Client: What is the target, and where does the binder sit?

Consultant: The target is a pyruvate/ketoisovalerate oxidoreductase catalytic domain-containing protein from Planctomycetota. The site is an exposed strand flanked by a helix and loops. All structures and binding changes here are computed predictions, not measurements.

Client: Here is the target sequence: MDERMIFSGFGGQGLMTLGKFTAELLMHDHEVTYFPSYGTEVRGGTAYCHVCVSDRPIASPVVEEATTLVVMNQMSYERFAPVVAADGLVLSNAGMVEPTGAHGTARLLEIDASGLANGLGDVRVANMIMLGALARLKGLAAEKDLILLIEKKLGTDPGKREILDLNRQALKVGAAEADRVAPDGA

And the starting 90-residue minibinder: NLEDYPGRVYRLDLTLEAENGDEEDNEYVTVVVKNLKEAIAVLRSFPASQKIRAEITRYQKGKEPRMAEFRAKTVAAAIHYTRKIFSLRQ

Predicted starting complex, target first:
């Protein structure tokens, strides 16, 4: 496995959580780095993070050319689409991103994560829809491992049951949507 | 409150992975040091083949904290990631 990923969106869209969970999912077997940005949110209203995973030592935790780009809004697409590799993957939030071809020959897959999250009753789980989709597209983990991760991170206390169930549902919706937009995989 | 100290502080939250792969046998270390040289010295104090998961945060008054997480299969890799991240220009 050799991935250099950028996750980006508005502050509050949970991109740091999405990147952190992706990294932690992979830390079981791989070299992994997670490097969030804190300074650029003020400048353009974008939050982003870098996740690198490799079976060999990672040359740089800073992503200069992305194998995978996950973008939740138009500004993030415009900023980062030019740095995606020619054979890379762009996963975009279709409800908030209109592609202009800036990603070149990289594969573009569009998932209306915000719209699907609203349909579940809470737009804040759009990041978990994207996690479920990404994990399916890249073969990062089985659905049960994703569910175990969110149980570990969110807790299983009875008072957390509704939030946990919503996140489980979001992961499943994301995986199903990935199958719909890419029936032969990424 | 690490933001009120007069200089830069590094907090290292380390998980030292057990050789047998069992999470129950992992060891956990938290260290606070005052500069990058000392942070690297902490990492260098472990056996070269030690697999390390780390969360490292740099606090400095008047600046946003810088944080990174990683999993490294060797001490040399852990040092490399720490150096690359915390030597970056702002």
């Amino acid at each position: 496995m050799d991935e250099r990923m950028i996750f980006s969106g508005f502050g509050g869209q949970g991109l740091m959580t999405l990147g952190k969970f992706t990294a932690e999912l992979l830390m079981h077997d791989h070299e992994v780095t997670y490097f969030p940005s804190y300074g650029t949110e003020v400048r353009g209203g974008t939050a982003y993070c870098h996740v690198c995973v490799s079976d060999r030592p990672i040359a740089s935790p800073v992503v200069e050319e992305a194998t995978t780009l996950v973008v939740m809004n138009q500004m993030s697409y415009e900023r980062f689409a030019p740095v995606v590799a020619a054979d890379g993957l762009v996963l975009s939030n279709a409800g908030m991103v209109e592609p202009t071809g800036a990603h070149g020959t990289a594969r573009l897959l569009e998932i209306d994560a915000s719209g699907l999250a609203n349909g579940l009753g809470d737009v804040r789980v759009a990041n978990m829809i994207m996690l479920g989709a990404l994990a399916r597209l890249k073969g990062l983990a089985a659905e049960k491992d994703l569910i175990l991760l969110i149980e570990k991170k969110l807790g299983t206390d009875p008072g957390k049951r509704e939030i946990l169930d919503l996140n489980r549902q979001a992961l499943k919706v994301g995986a199903a949507e990935a199958d719909r937009v890419a029936p032969d995989g990424a | 409150n690490l933001e009120d100290y007069p200089g830069r502080v590094y907090r290292l939250d380390l998980t030292l992975e057990a050789e047998n792969g069992d999470e129950e046998d992992n060891e956990y270390v938290t260290v606070v040091v005052k500069n990058l040289k000392e942070a690297i010295a902490v990492l260098r104090s472990f056996p070269a083949s030690q697999k390390i998961r780390a969360e490292i945060t740099r606090y400095q008054k008047g600046k946003e904290p810088r944080m990174a997480e990683f999993r490294a299969k060797t001490v040399a890799a852990a040092i490399h990631y720490t150096r690359k991240i915390f030597s970056l220009r702002q």

How do they meet?

Consultant: Binder strand 4 pairs with the target strand, its E69 and R71 making backbone hydrogen bonds to target Y34 and V32. Alongside, binder helix 2 covers target T33, F35 and the loop from I58 to V62. Each trial changes the baseline, meaning the best design so far.

Client: I'm worried F70M with A72R might wreck binding. Should I be?

Consultant: Yes, binding is predicted to worsen greatly. On binder strand 4, F70 rests against target T33 and A72 grazes target E31. The variant has no reliable placement. Arginine may be too bulky there, but neither change is isolated.

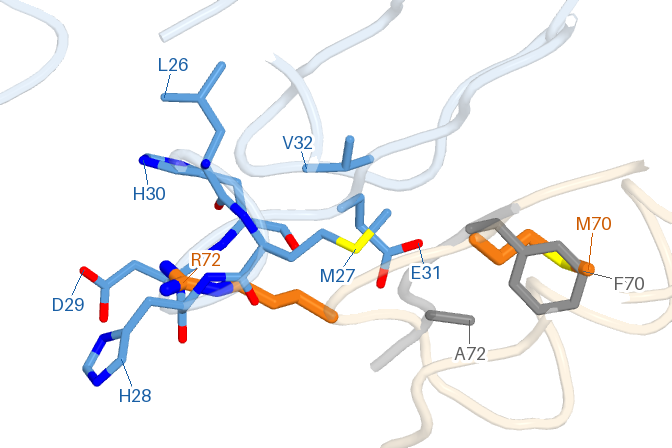
F70M and A72R overlaid on the baseline pose near target E31 and V32, with old side chains gray, new ones orange and target residues blue. These views use one predicted model apiece and draw its polar contacts as dashes; a bond that most other predictions lack is treated as absent in the text.

Client: What's the binding verdict on T74Y with Y81V?

Consultant: Unfavorable: much weaker predicted binding. Binder loop residue 74 goes from brushing target E31 to lying against P57. On helix 2, Y81 hydrogen-bonds to target E31 and the I58 backbone while covering T33 and I58, whereas valine keeps only T33. Losing tyrosine's reach and hydroxyl probably outweighs the new loop contact.

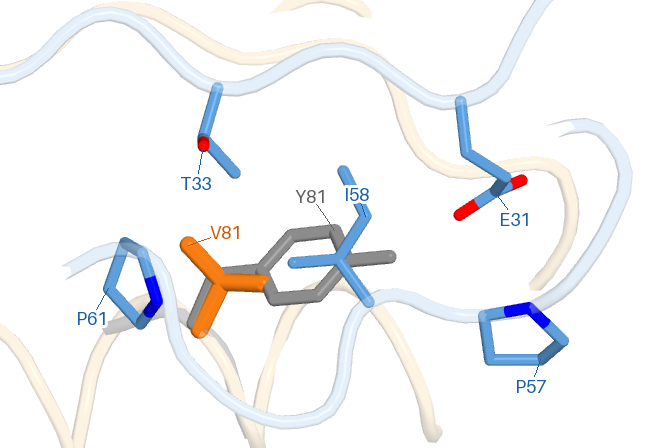
Y81V beside target E31, T33 and I58.

Client: In the model, do E69H and F70V tighten or loosen the complex?

Consultant: Neither; the modelled binding is about the same, so the baseline stays. Binder H69 gives up a salt bridge to target K20, but replaces a like-charge encounter with target E24 by a hydrogen bond, perhaps an even trade. Binder V70 still meets target T33, suggesting that contact needs no ring.

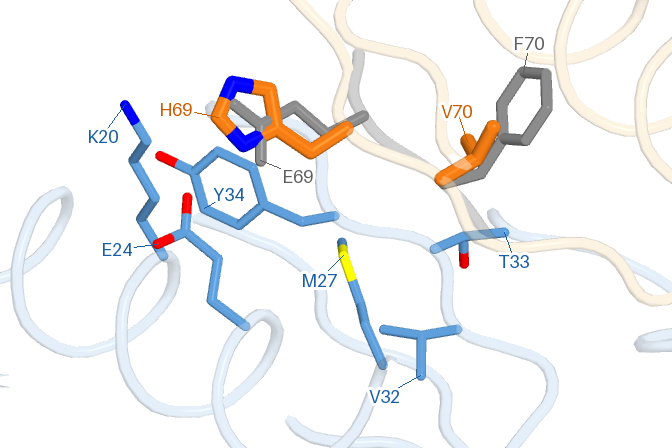
E69H and F70V with target K20, E24, T33 and Y34.

Client: Judge A72Y with A77I: does binding drop?

Consultant: Yes, it drops sharply in the prediction. Both binder alanines, on strand 4 and helix 2, lightly touch target E31, and their replacements leave no dependable bound arrangement. Crowding is a plausible cause.

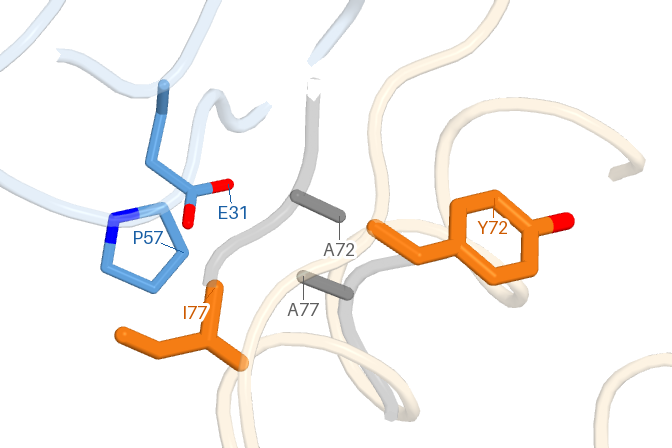
A72Y and A77I overlaid on the baseline pose near target E31 and P57.

Client: Should I worry about E64H with A77S?

Consultant: No, they should enhance predicted binding, and both enter the baseline. Binder loop residue 64 has no persistent target contact before or after. On helix 2, S77 skims target P57 as well as the E31 that alanine touches. Such faint contacts don't explain the gain.

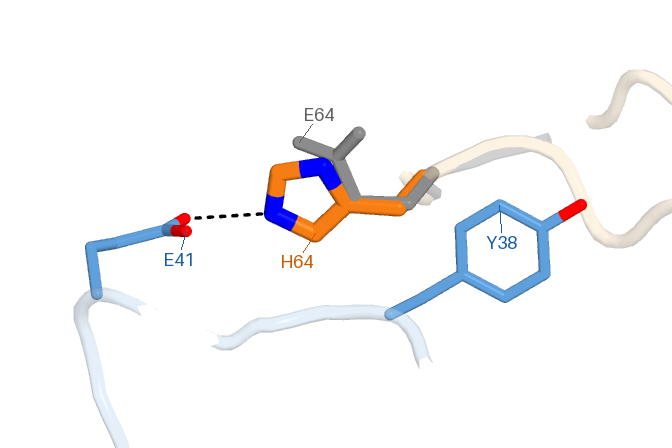
E64H with target Y38 and E41.

Client: What's the verdict on K73E with I85V?

Consultant: Unfavorable: binding is expected to be far weaker, and the binder's position becomes uncertain. Its loop residue K73 lies against target H30 and E31 and hydrogen-bonds to the D29 backbone, an acidic neighborhood likely to repel glutamate. Shortening binder I85 could also weaken helix 2's packing against target F35 and P61.

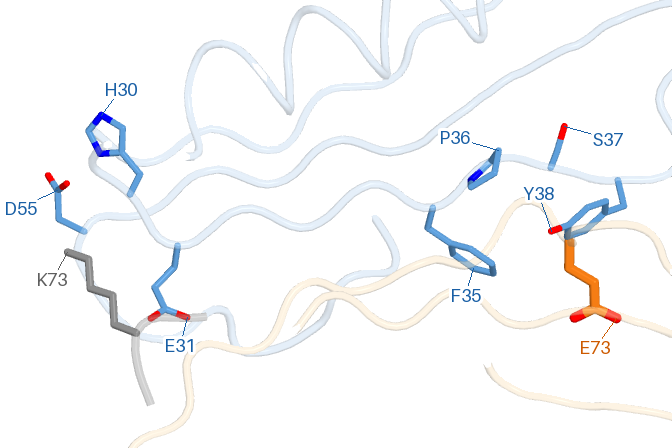
K73E overlaid on the baseline pose near target H30, E31 and D55.

Client: Do K73G and Y81R tighten or loosen the complex?

Consultant: They loosen the modelled complex severely, leaving no trustworthy geometry. Glycine removes the binder lysine's reach toward target D29, while arginine replaces the ring lying on target T33 and I58. Either loss could be responsible.

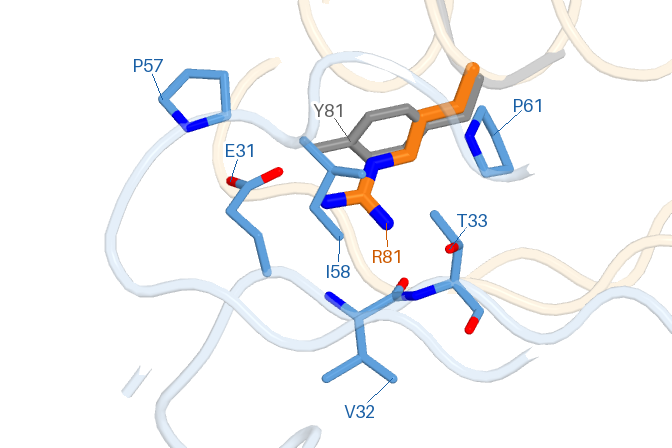
Y81R overlaid on the baseline pose near target E31, T33 and I58.

Client: Judge R66H with L88Q: does binding drop?

Consultant: Yes, predicted binding drops. On strand 4, H66 retains arginine's contacts with target F35 and Y38. On helix 2, Q88 hardly reaches target F35, which leucine sits against, and binder M67 and Y81 lose target P36 and P61 respectively. A polar amide probably suits that hydrophobic patch less well.

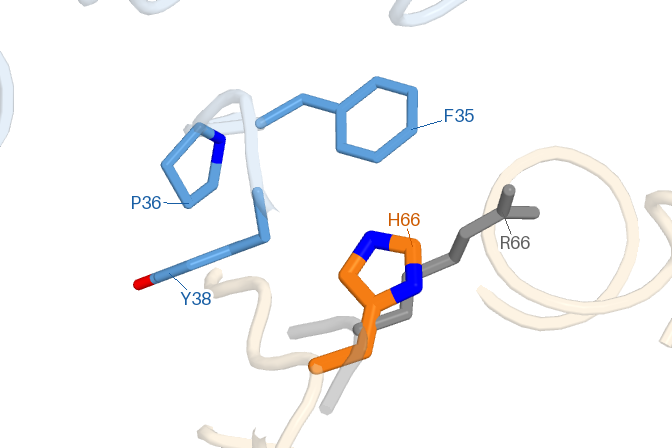
R66H beside target F35, P36 and Y38.

Client: Is M67L with K73E cause for concern?

Consultant: Yes, binding is predicted to worsen greatly. Binder L67 keeps target P36 but loses Y34 and a backbone hydrogen bond to Y38. Binder E73 loses target D29 and H30 and puts its negative charge beside E31. That supports the repulsion idea, though the strand 4 losses may matter too.

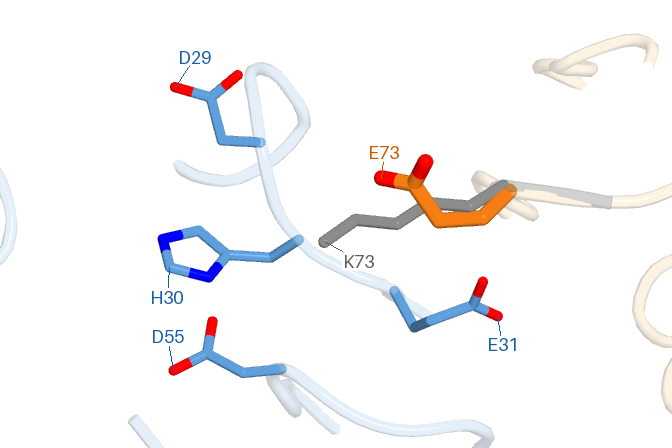
K73E beside target D29, H30 and E31.

Client: What's the verdict on R53W with S77I?

Consultant: Unfavorable: far weaker computed binding, with no convincing docked position. In the baseline, R53 on strand 3 leans on target M27, and S77 just reaches target E31 and P57. Isoleucine at 77 again accompanies a large loss, which suggests limited room, but the tryptophan could also interfere.

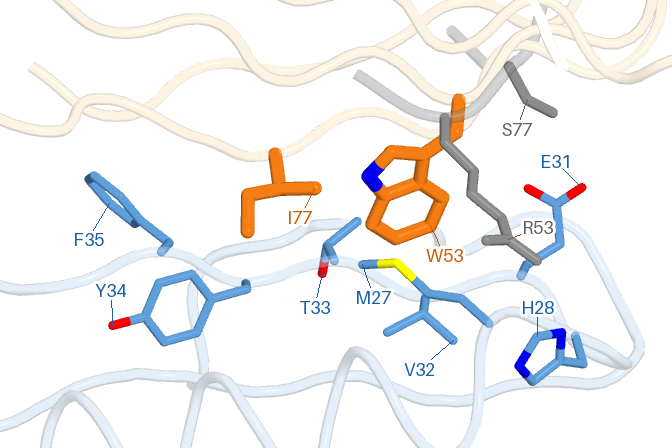
R53W and S77I overlaid on the baseline pose near target M27, H28 and E31.

Client: Do E17G and A68G tighten or loosen the complex?

Consultant: They loosen it greatly in the model, and no clear binding mode remains. Binder E17, in a loop, only grazes target M27, as A68 does target Y34, so contacts explain little. Glycine's flexibility might destabilize the pairing strand.

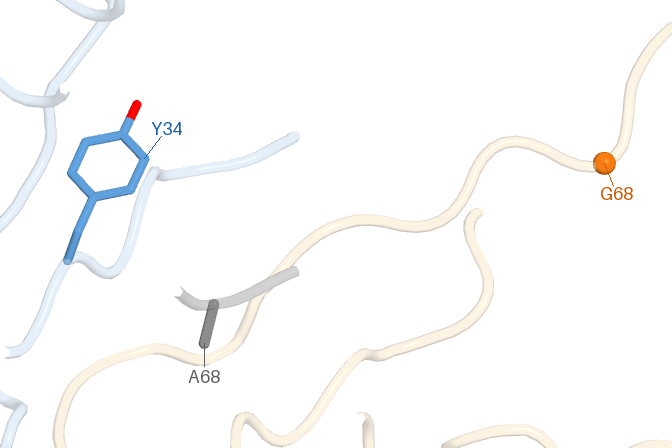
A68G overlaid on the baseline pose near target Y34.

Client: Judge R66A with A72G: does binding drop?

Consultant: Yes, predicted binding falls steeply, and the variant cannot be placed reliably. Alanine removes most of the binder side chain that meets target F35 and Y38. Glycine at 72, beside target E31, may make strand 4 too flexible.

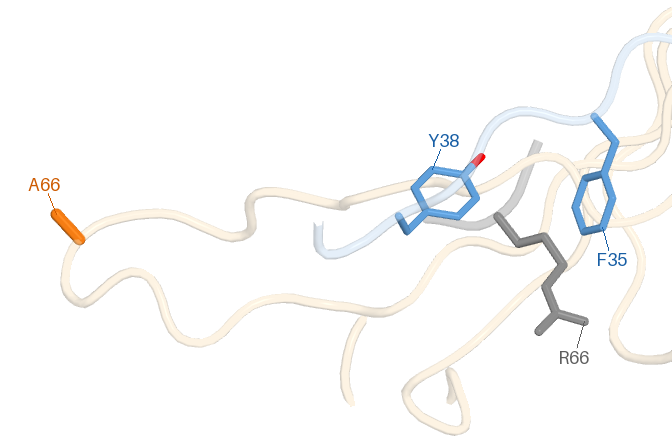
R66A overlaid on the baseline pose near target F35 and Y38.

Client: Should I worry about E69T with Y81N?

Consultant: Yes, binding is predicted to be far worse, with no credible new contacts to read. In this baseline, binder E69 lies against target E24, M27 and Y34, while Y81 spans target E31, T33, I58 and P61. Asparagine is probably too short to do the same, though threonine may share the blame.

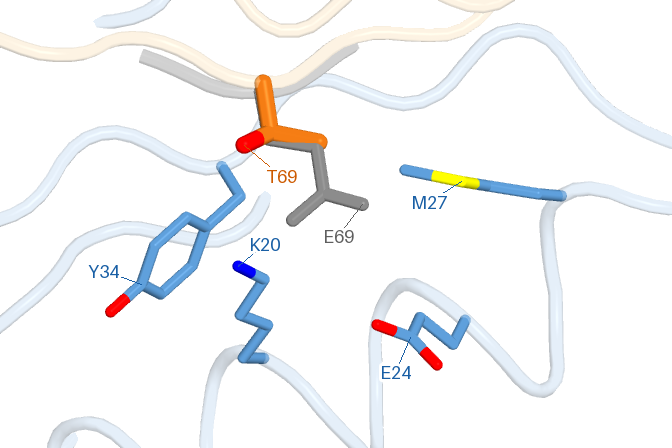
E69T with target K20, E24, M27 and Y34.

Client: What's the verdict on E17M with A68W?

Consultant: Indifferent: no real change in predicted binding, so neither is kept. Binder M17 only brushes target M27 and H28. W68 reaches well beyond alanine to cover target F35, P36 and Y38, and binder R53 gains a salt bridge to target E24. However, binder R66 and M67 lose target F35 and P36, and binder E55 loses its salt bridge to target K20. The tryptophan seems largely to take over its neighbors' contacts.

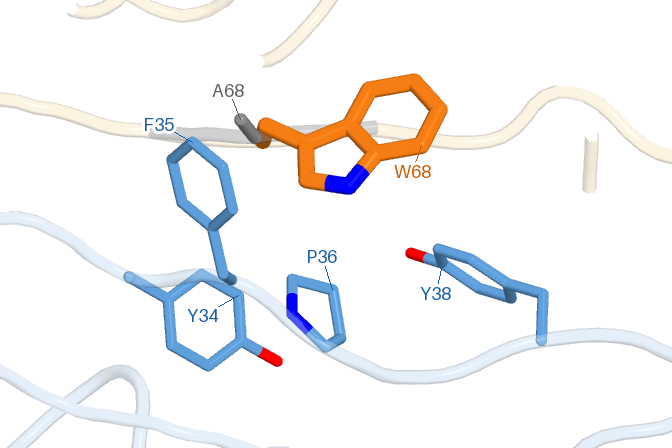
A68W beside target F35, P36 and Y38.

Client: Do E69L and R89M tighten or loosen the complex?

Consultant: They tighten the modelled complex, and both join the baseline. Binder L69 keeps the backbone pairing and nestles among target K20, E24, M27 and Y34. Leucine plausibly suits their nonpolar portions while removing the repulsion with E24. On helix 2, M89 lightly touches target F35, where arginine has no lasting contact. Other contacts shift too, with binder A68 replacing R66 against target F35, so neither change gets sole credit.

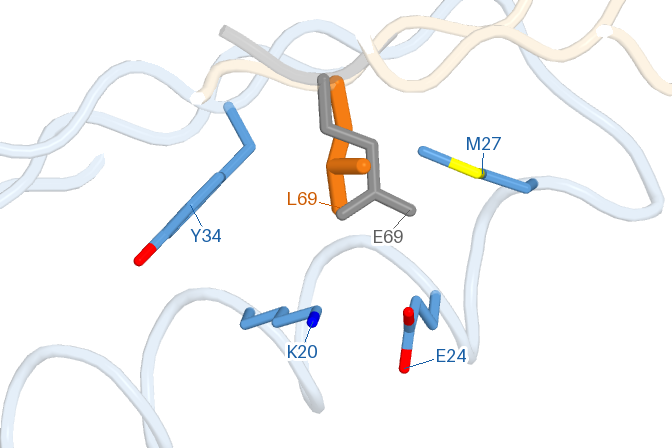
E69L among target K20, E24, M27 and Y34.

Client: Judge T74S with K84E: does binding drop?

Consultant: No, it holds about steady in the prediction, and the baseline stays. Binder residue 74 still skims target E31, and E84 on helix 2 rests on target P61 as lysine does. That contact probably depends on the side chain's carbon stem more than its charge.

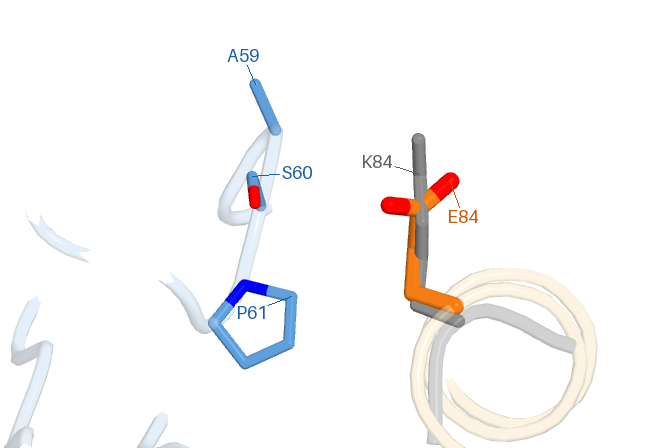
K84E beside target A59, S60 and P61.

Client: Is E23N with R71V cause for concern?

Consultant: Yes, binding is predicted to worsen greatly. Binder V71 preserves the pairing with target V32 but cannot make arginine's side-chain hydrogen bonds to the target backbone at M27 and H30. In a binder loop, N23 loses glutamate's hydrogen bond to target H28. Binder L69 also loses target K20 and M27, and a new bond from binder K51 to the target H28 backbone apparently cannot compensate.

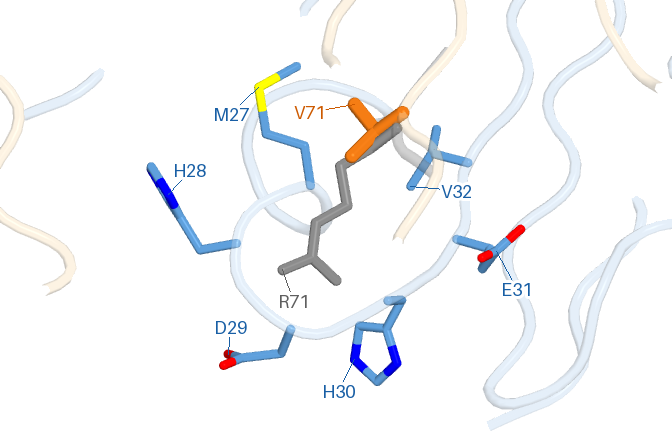
R71V beside target M27, H30 and V32.

Client: What's the verdict on A72W with K84V?

Consultant: Unfavorable: much weaker predicted binding, without a well-defined complex. Tryptophan may not fit where binder A72 approaches target E31. Valine at 84 is also suspect, being a poorer helix former than lysine or glutamate, with less reach toward target P61.

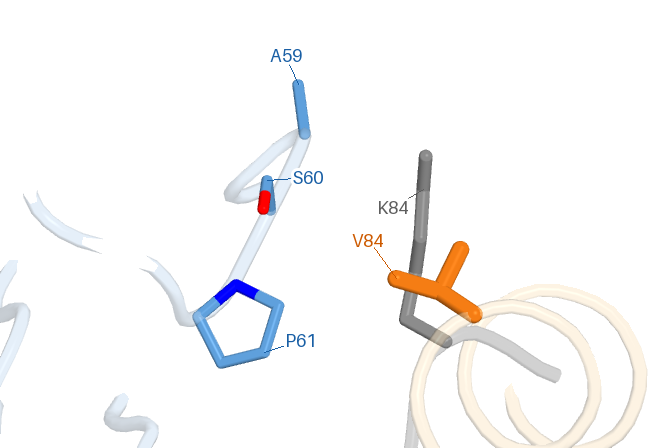
K84V with target A59, S60 and P61.

Client: Which design comes out best overall?

Consultant: The one carrying E64H, E69L, A77S and R89M. It is predicted to bind far better than the start, with a confidently modelled interface. Its sequence is: NLEDYPGRVYRLDLTLEAENGDEEDNEYVTVVVKNLKEAIAVLRSFPASQKIRAEITRYQKGKHPRMALFRAKTVASAIHYTRKIFSLMQ

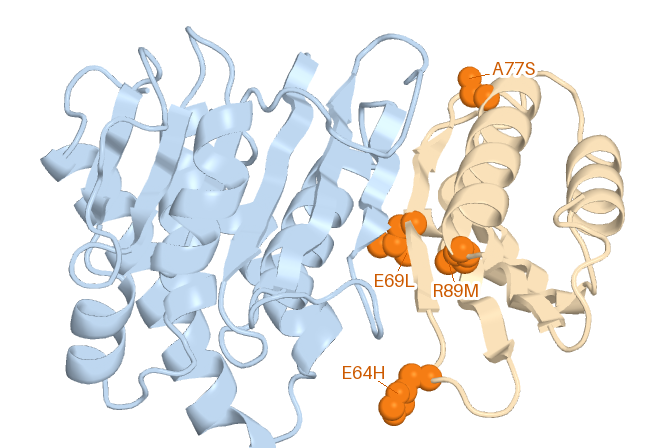
The whole final complex, with the target pale blue, the binder pale orange and side chains that differ from the start as orange spheres.

Client: So what does this target want from a binder?

Consultant: The predictions favor a strand paired with target V32 and Y34, supported by a helix. Because changes come in pairs, individual preferences are inferences. Along that binder strand and its following loop, they point to leucine at 69 against the target helix, a nonpolar residue at 70, arginine at 71 to bond to the target backbone, and lysine at 73 beside acidic D29 and E31. On the binder helix, they favor tyrosine at 81 to bridge target E31 and I58, and a hydrophobic side chain at 88 against target F35. Binder position 84 appears to accept either charge.

They argue against bulk at binder positions 72 and 77, glycine in the pairing strand, negative charge at 73, and giving up the side-chain hydrogen bonds of R71 or Y81.